# Substitutions in a nanobody against an Aureimonas DUF3572 protein

The target is a DUF3572 domain-containing protein from Aureimonas. The site considered here spans several helices, their connecting loops and a loop near the N-terminus.

Target sequence: MINENYRSGNHEAQQTASGLAVEALSFIASDGLLFSRFLRLTGLELENLRQAADEPAFLAGVLDFVLSDERILTDFAAHIDVPPERVAAARRVMAGPYAESYS

The binder is a nanobody, a single antibody domain whose framework carries three variable loops, CDR1, CDR2 and CDR3.

Starting binder sequence: QVQLVESGGGVVQPGRSLRLSCAASGFTFSIVAMGWYRQAPGKQRELVARIVIFVDSTNYADSVKGRFTISRDNSKNTMYLQMNSLKPEDTAVYYCAALVLGPSHDANWYWGQGTQVTVSS

Co-folded model of the target and the binder:
């Protein structure tokens, strides 16, 4: 839970690694070809995506998908108006068990 | 067959509100995302608002943030666009669109026929 850690009115999803990963998933799901490729690579069905989207390991995988292709990364970063480096930094925050504390 | 039908367009004075509706119907389908796009004469079609159904995520064009709100009624497969504080530059044909997933994981966008919104004094 969170909440008192967010300031209403100033909070932006893209300021946390998990929030950025959710933005990436939304970006992927807005493009039919990209979404189809994502589903084929992950093997997931649409009905499973809602539950998976709550899991940090899945969200890290979403960022890996974006980072795997320079065109996807460039388009996503432009879509949310951040430098591509912030996407890579977000993935590093989500790496591994010893890295995780939710931020 | 997926069908999208828009309604609620019209002619209004600046500062007024309109609410667009988009009813989705058809054979069995899995809707991934729905959205509103608009096209003014001589311009390219642009995103106005979109919602991704399986996550709680919405996106708005900067020109409409704070004035327009996308929402949906899960029980009726209907999406709405509440348009407040309308301006002449919002004049356009507004299209409902849905990204629908097929059985082979092929997702395609489907489009409605559009509804005209005209904002003028």
């Amino acid at each position: 839970m969170i909440n008192e850690n967010y300031r209403s009115g100033n909070h932006e999803a893209q300021q946390t690694a998990s929030g950025l990963a959710v933005e990436a998933l939304s970006f992927i799901a807005s493009d039919g070809l990209l979404f189809s490729r994502f589903l084929r690579l992950t093997g997931l069905e649409l009905e499973n995506l809602r539950q998976a989207a709550d899991e940090p390991a899945f969200l890290a995988g979403v960022l890996d998908f974006v980072l795997s292709d320079e065109r996807i990364l460039t388009d996503f970063a432009a879509h949310i108006d951040v430098p591509p480096e912030r996407v890579a930094a977000a993935r590093r925050v989500m790496a591994g068990p010893y890295a995780e504390s939710y931020s | 067959q997926v069908q999208l039908v828009e309604s609620g367009g019209g002619v209004v004075q600046p500062g007024r509100s309109l609410r667009l509706s988009c009813a989705a119907s058809g054979f069995t389908f899995s809707i991934v995302a729905m959205g509103w796009y608009r096209q003014a004469p001589g311009k390219q079609r642009e995103l106005v608002a979109r919602i991704v159904i399986f996550v709680d995520s919405t996106n708005y064009a900067d020109s409409v943030k704070g004035r327009f709100t996308i929402s949906r009624d899960n029980s009726k497969n209907t999406m709405y666009l509440q348009m407040n504080s309308l301006k002449p530059e919002d004049t356009a044909v507004y299209y409902c669109a849905a990204l629908v997933l097929g059985p082979s994981h092929d997702a395609n966008w489907y489009w409605g026929q559009g509804t005209q919104v005209t904002v003028s004094s």

All structures here are modeled, so every effect on binding should be read as a prediction. Residues are numbered sequentially along each chain, not by an antibody scheme. Each design makes one substitution in the template, meaning the best binder so far. The first template is the starting sequence, which has no reliable placement on the target.

## Design 1: F54Y

F54Y adds a hydroxyl to an aromatic ring in CDR2 whose contacts cannot be assigned. Against the template, the variant loses on predicted affinity. Its placement is also uncertain, so no contact explains the loss.

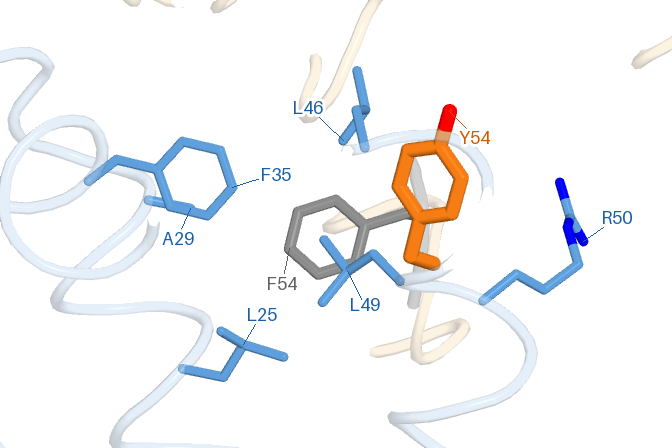
Binder F54Y, with the old side chain gray, the new one orange and target residues L25, A29, F35, L46, L49 and R50 blue. Here and below, any dashes link polar atoms that lie close in one sampled model; the discussion ignores those that don't recur across predictions.

## Design 2: V52T

V52T swaps a methyl group for a hydroxyl in CDR2, where the valine's partners are unknown. With V52T introduced, the computed affinity for the target falls. Since the two side chains have similar shapes, polarity may be the cause, but there is no dependable structure to check.

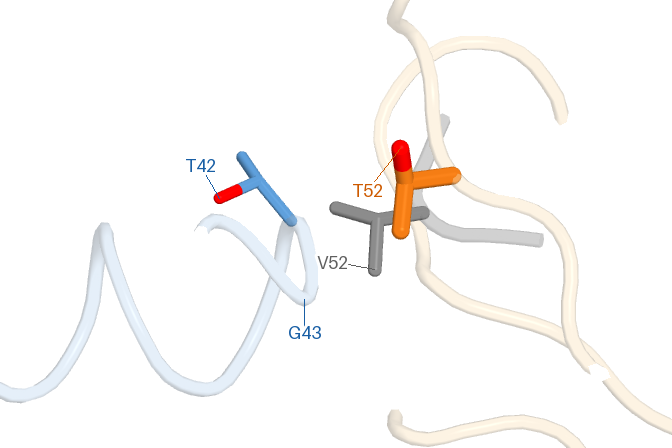
Binder V52T near target T42 and G43, with the old binder laid onto the new pose.

## Design 3: F54R

F54R replaces the CDR2 phenylalanine, still without defined contacts, with a flexible, positively charged side chain. Predicted binding trails that of the template. The complex remains too uncertain to show why.

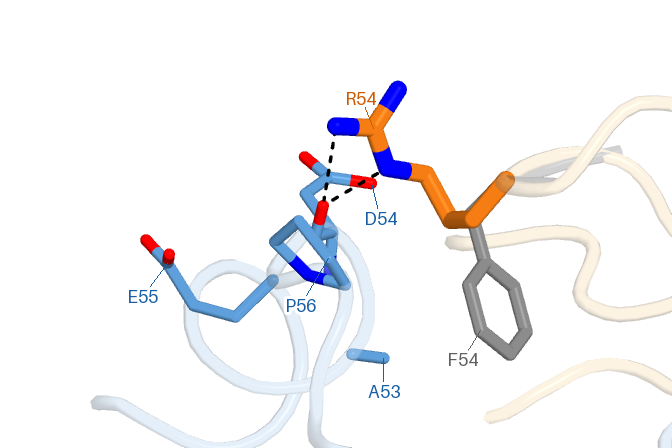
Binder F54R near target A53, D54, E55 and P56, with the old binder superimposed on the new pose.

## Design 4: S30P

S30P puts proline in place of a CDR1 serine with no established partners. In terms of binding, S30P is expected to make the binder inferior to the template. Proline may constrain the loop unfavorably, although neither binder is placed well enough to tell.

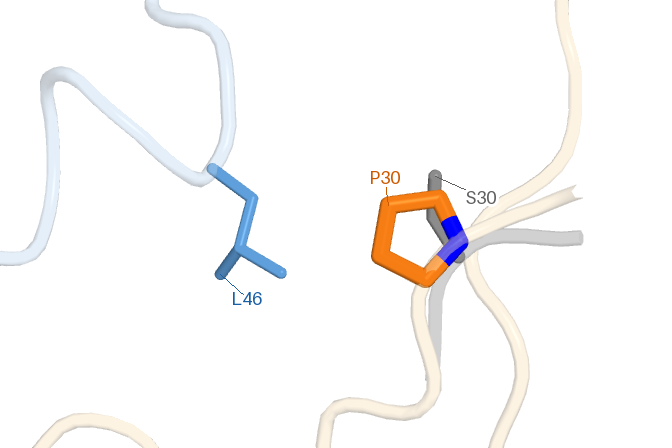
Binder S30P beside target L46.

## Design 5: I53L

I53L moves the branch point of a hydrophobic CDR2 side chain whose contacts are undetermined. The variant roughly ties with the template on predicted affinity. Its position on the target is unresolved, and the starting sequence remains the template.

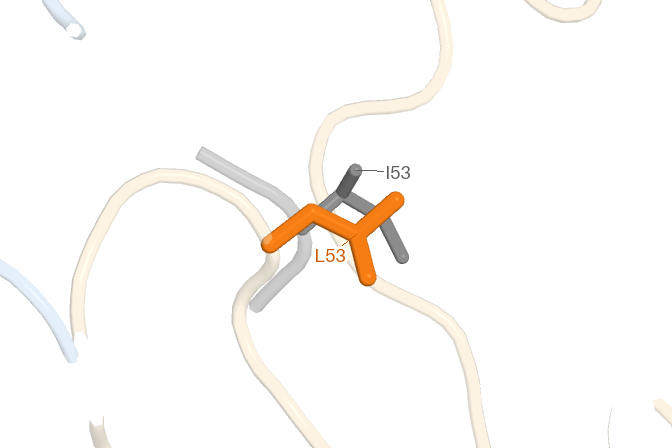
Binder I53L, with no target residue close enough to be drawn.

## Design 6: S57I

S57I exchanges a small polar CDR2 residue, with no assignable contacts, for a branched hydrocarbon. With S57I introduced, modeled affinity rises sharply. The binder now takes a well-defined position, with I57 against target V22. Burying these two nonpolar side chains together probably helps anchor CDR2 on the helix. This design becomes the template.

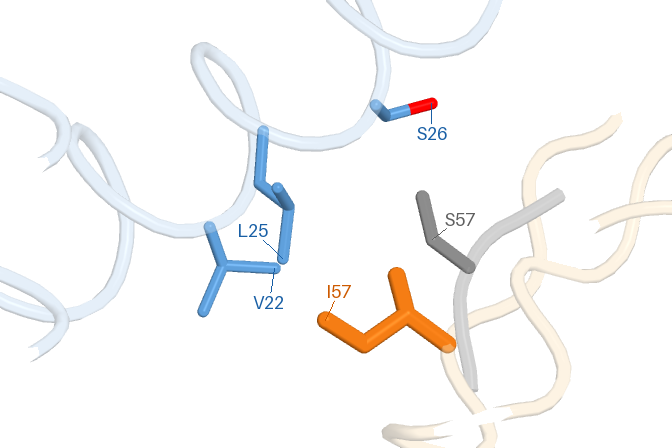
Binder S57I with target V22, L25 and S26.

## Design 7: H105R

H105R alters a CDR3 histidine that rests against target E45 and hydrogen-bonds through its backbone to target S36. Predicted binding falls short of the template's. The arginine forms a salt bridge with target E45 and hydrogen bonds to the backbone of target L39 and L44, and binder V32 and V52 gain packing. However, binder Y37 and R50 lose their hold on target E4, which may outweigh these gains.

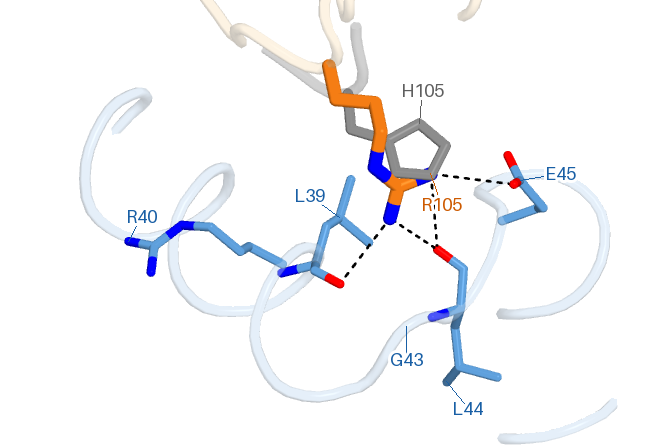
Binder H105R with target L39, R40, G43, L44 and E45.

## Design 8: F54Y

F54Y is now made in the template carrying I57, where the phenylalanine sits among target L25, F35, L49, R50 and A53. The substitution is expected to leave binding far inferior to the template's. The variant loses its reliable placement. A likely reason is that this largely nonpolar pocket offers the hydroxyl neither room nor a hydrogen-bond partner.

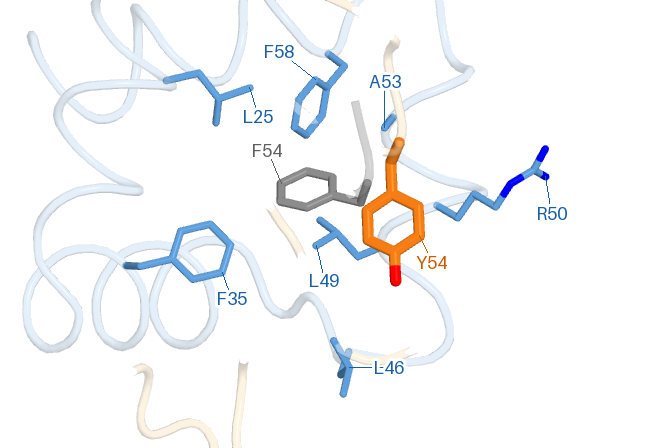
Binder F54Y among target L25, F35, L46, L49, R50, A53 and F58.

## Design 9: S104D

S104D places a negative charge in CDR3, where the serine has no persistent target contact. Against the template, the variant wins on predicted affinity. The backbone of D104 hydrogen-bonds to target R40, binder H105 settles against target L39 and R40, and binder D56 pairs with target R50, while a few contacts elsewhere lapse. The acidic side chain may help draw the loop toward the positive R40, even without a direct salt bridge. D104 joins I57 in the template.

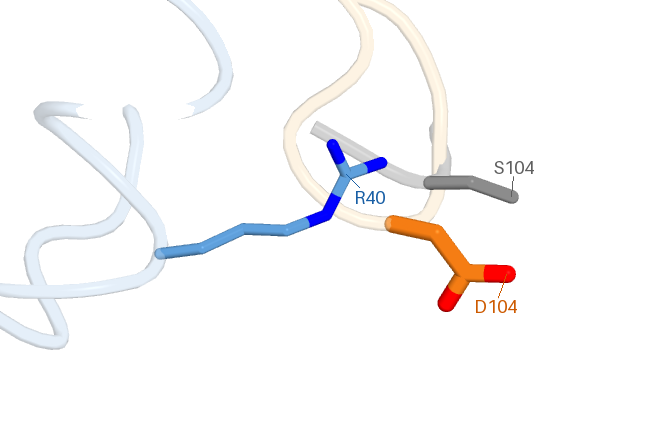
Binder S104D beside target R40.

## Design 10: L99N

L99N substitutes a polar amide for a CDR3 leucine lying against target A29 and F35. With L99N introduced, computed affinity falls steeply. The complex is no longer well defined. Asparagine probably pays to shed its water and receives little in return from these nonpolar side chains.

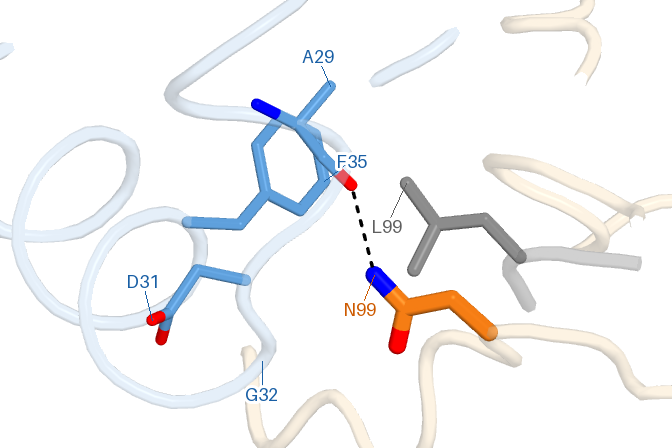
Binder L99N with target A29, D31, G32 and F35.

## Design 11: L101V

L101V shortens a CDR3 side chain that contacts target L39 and L46. Predicted binding surpasses that of the template. Valine keeps both partners and adds target F35, while binder F54 gains packing against target L25 and R50. The smaller residue may let the surfaces fit more closely, offsetting the loss of salt bridges from binder D56 and D106. V101 is carried forward with I57 and D104.

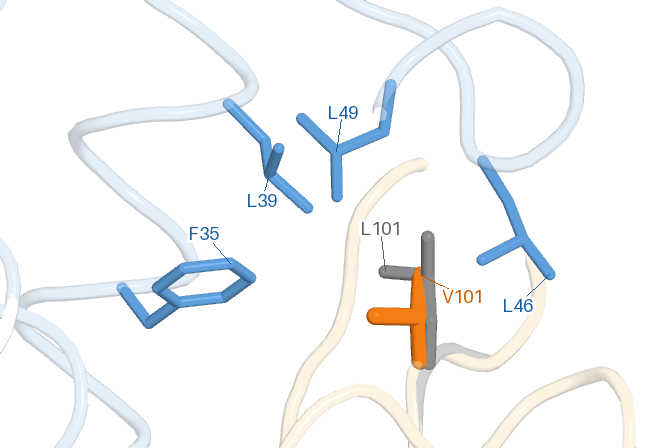
Binder L101V with target F35, L39, L46 and L49.

## Design 12: W109T

W109T replaces a CDR3 tryptophan that lies against target S30 and hydrogen-bonds to the backbone of target A29 and S30. In modeled binding, the variant is inferior to the template. Threonine only grazes target G32, and binder Y37 and R50 lose their contacts with target I2 and E4, respectively. The side chain seems too short to reach the tryptophan's partners.

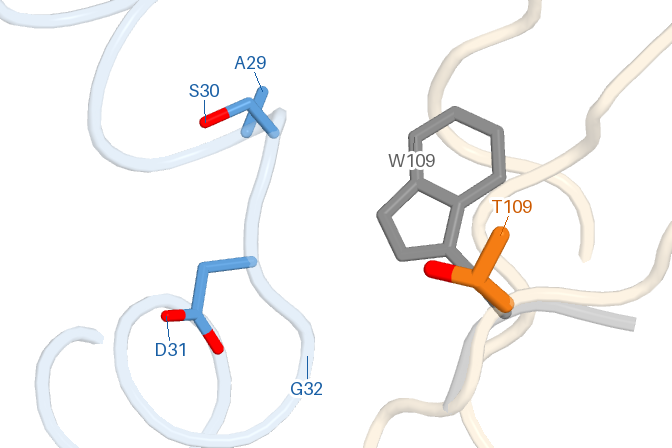
Binder W109T with target A29, S30, D31 and G32.

## Design 13: S30T

S30T adds a methyl group to binder S30, a CDR1 residue that just brushes target L46. Against the template, the variant loses on computed affinity. Threonine now presses against L46, but binder F29 loses that same partner, and binder F54 loses packing with target L25 and R50. The added bulk may displace more valuable contacts.

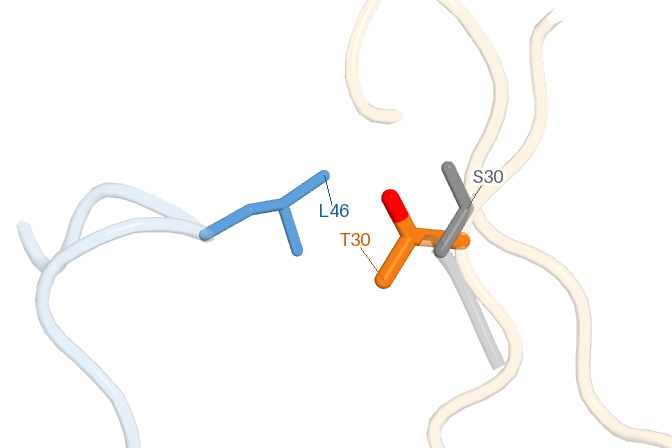
Binder S30T beside target L46.

## Design 14: V52Q

V52Q puts a longer, polar side chain in CDR2, where valine makes only glancing contact with target S26 and A29. With V52Q introduced, predicted affinity drops markedly. No trustworthy placement remains. Together with V52T, this suggests that the position suits a compact nonpolar residue, however light its contacts appear.

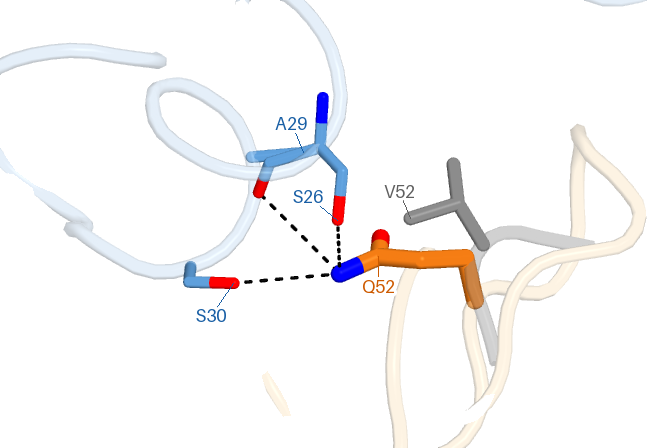
Binder V52Q with target S26, A29 and S30.

## Design 15: L99F

L99F sets an aromatic ring where the CDR3 leucine meets target A29 and F35. Modeled binding trails far behind that of the template. The variant cannot be placed with confidence, perhaps because the rigid ring does not fit. Given the result for asparagine, the position appears to need both leucine's shape and its nonpolar character.

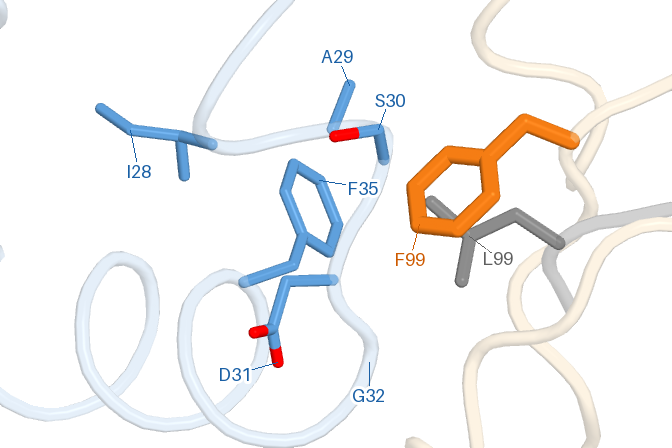
Binder L99F with target I28, A29, S30, D31, G32 and F35.

## Design 16: W109I

W109I introduces a branched aliphatic residue in place of the CDR3 tryptophan that engages target A29 and S30. The substitution is expected to make binding far inferior to the template's. Isoleucine touches target D31 instead, and its side chain cannot form hydrogen bonds, which probably contributes to the loss. Binder F29 and H105 also give up packing, and new contacts from binder D106 and A107 apparently do not compensate.

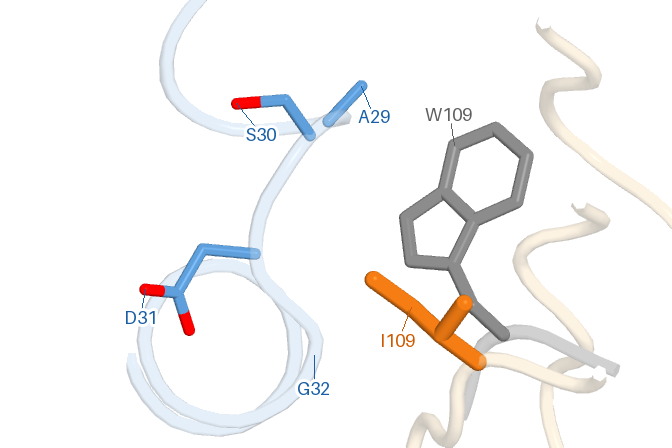
Binder W109I with target A29, S30, D31 and G32.

## Design 17: W109M

W109M exchanges the same tryptophan, with its packing on target S30 and its bonds to the target backbone, for a flexible thioether. Against the template, the variant loses on predicted affinity. Methionine preserves that packing but not the hydrogen bonds. Binder V52, V55 and N59 gain contacts, while binder F29, Y37 and R50 lose some. Threonine, isoleucine and methionine all forfeit the bonds to the backbone, a plausible shared cause, though the contacts do not clearly explain why isoleucine fares worst.

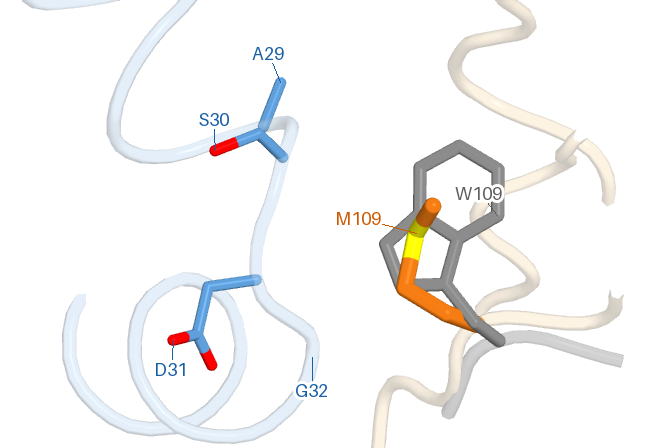
Binder W109M with target A29, S30, D31 and G32.

## Design 18: H105T

H105T shrinks the CDR3 histidine, which in this template contacts target L39 and R40 and hydrogen-bonds to the backbone of target L44. With H105T introduced, computed affinity holds about steady. Threonine keeps the L39 contact, and its backbone bonds to target S36, apparently an even trade. The template retains histidine.

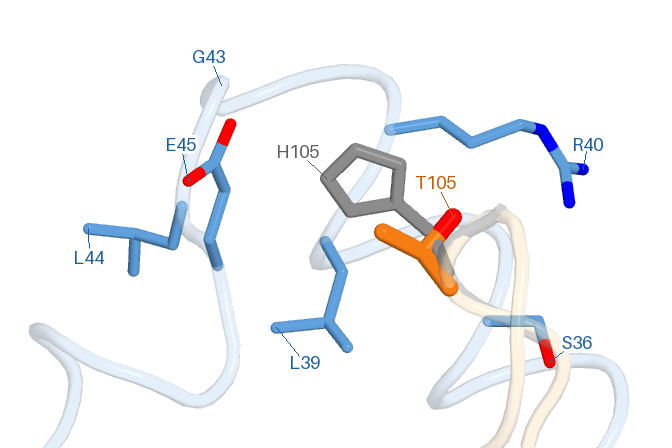
Binder H105T with target S36, L39, R40, G43, L44 and E45.

## What the target wants from a binder

The best binder overall is design 11, S57I/L101V/S104D, which is predicted to bind far better than the starting sequence.

Final binder sequence: QVQLVESGGGVVQPGRSLRLSCAASGFTFSIVAMGWYRQAPGKQRELVARIVIFVDITNYADSVKGRFTISRDNSKNTMYLQMNSLKPEDTAVYYCAALVVGPDHDANWYWGQGTQVTVSS

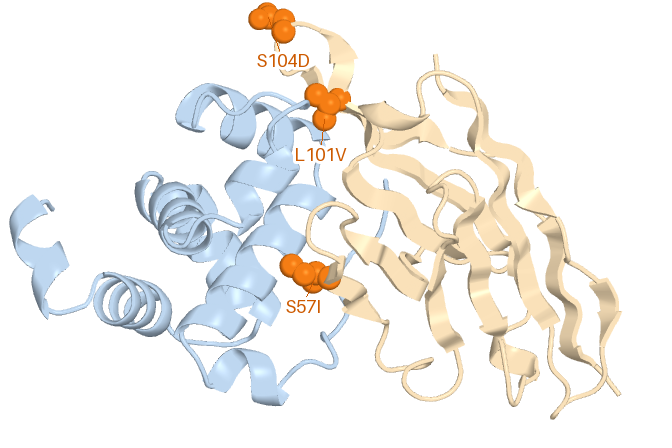
The whole final complex, with the target pale blue, the binder pale orange and the side chains that differ from the start as orange spheres.

The predictions favor closely fitted nonpolar side chains on the target's helices. In CDR2, F54 fills the pocket lined by target L25, F35, L49, R50, A53 and F58, and I57 covers target V22. In CDR3, L99 meets target A29 and F35, while position 101, facing target F35, L39 and L46, does better with valine than with leucine.

Around this core, the models favor hydrogen bonds involving the backbone. Binder W109 reaches the main chain of target A29 and S30, and none of its tested replacements matches it. Aspartate is preferred to serine at binder position 104, beside target R40, and position 105 accepts histidine or threonine. The binder also holds the target's N-terminal loop through framework residues and a salt bridge from binder R50 to target E4, although no substitution tests these directly.

The predictions argue against added polarity at binder positions 52, 54 and 99, phenylalanine at 99, proline or threonine at 30, and arginine at 105. A new contact, even a salt bridge, is expected to help only when it is worth more than whatever it disturbs elsewhere in the interface.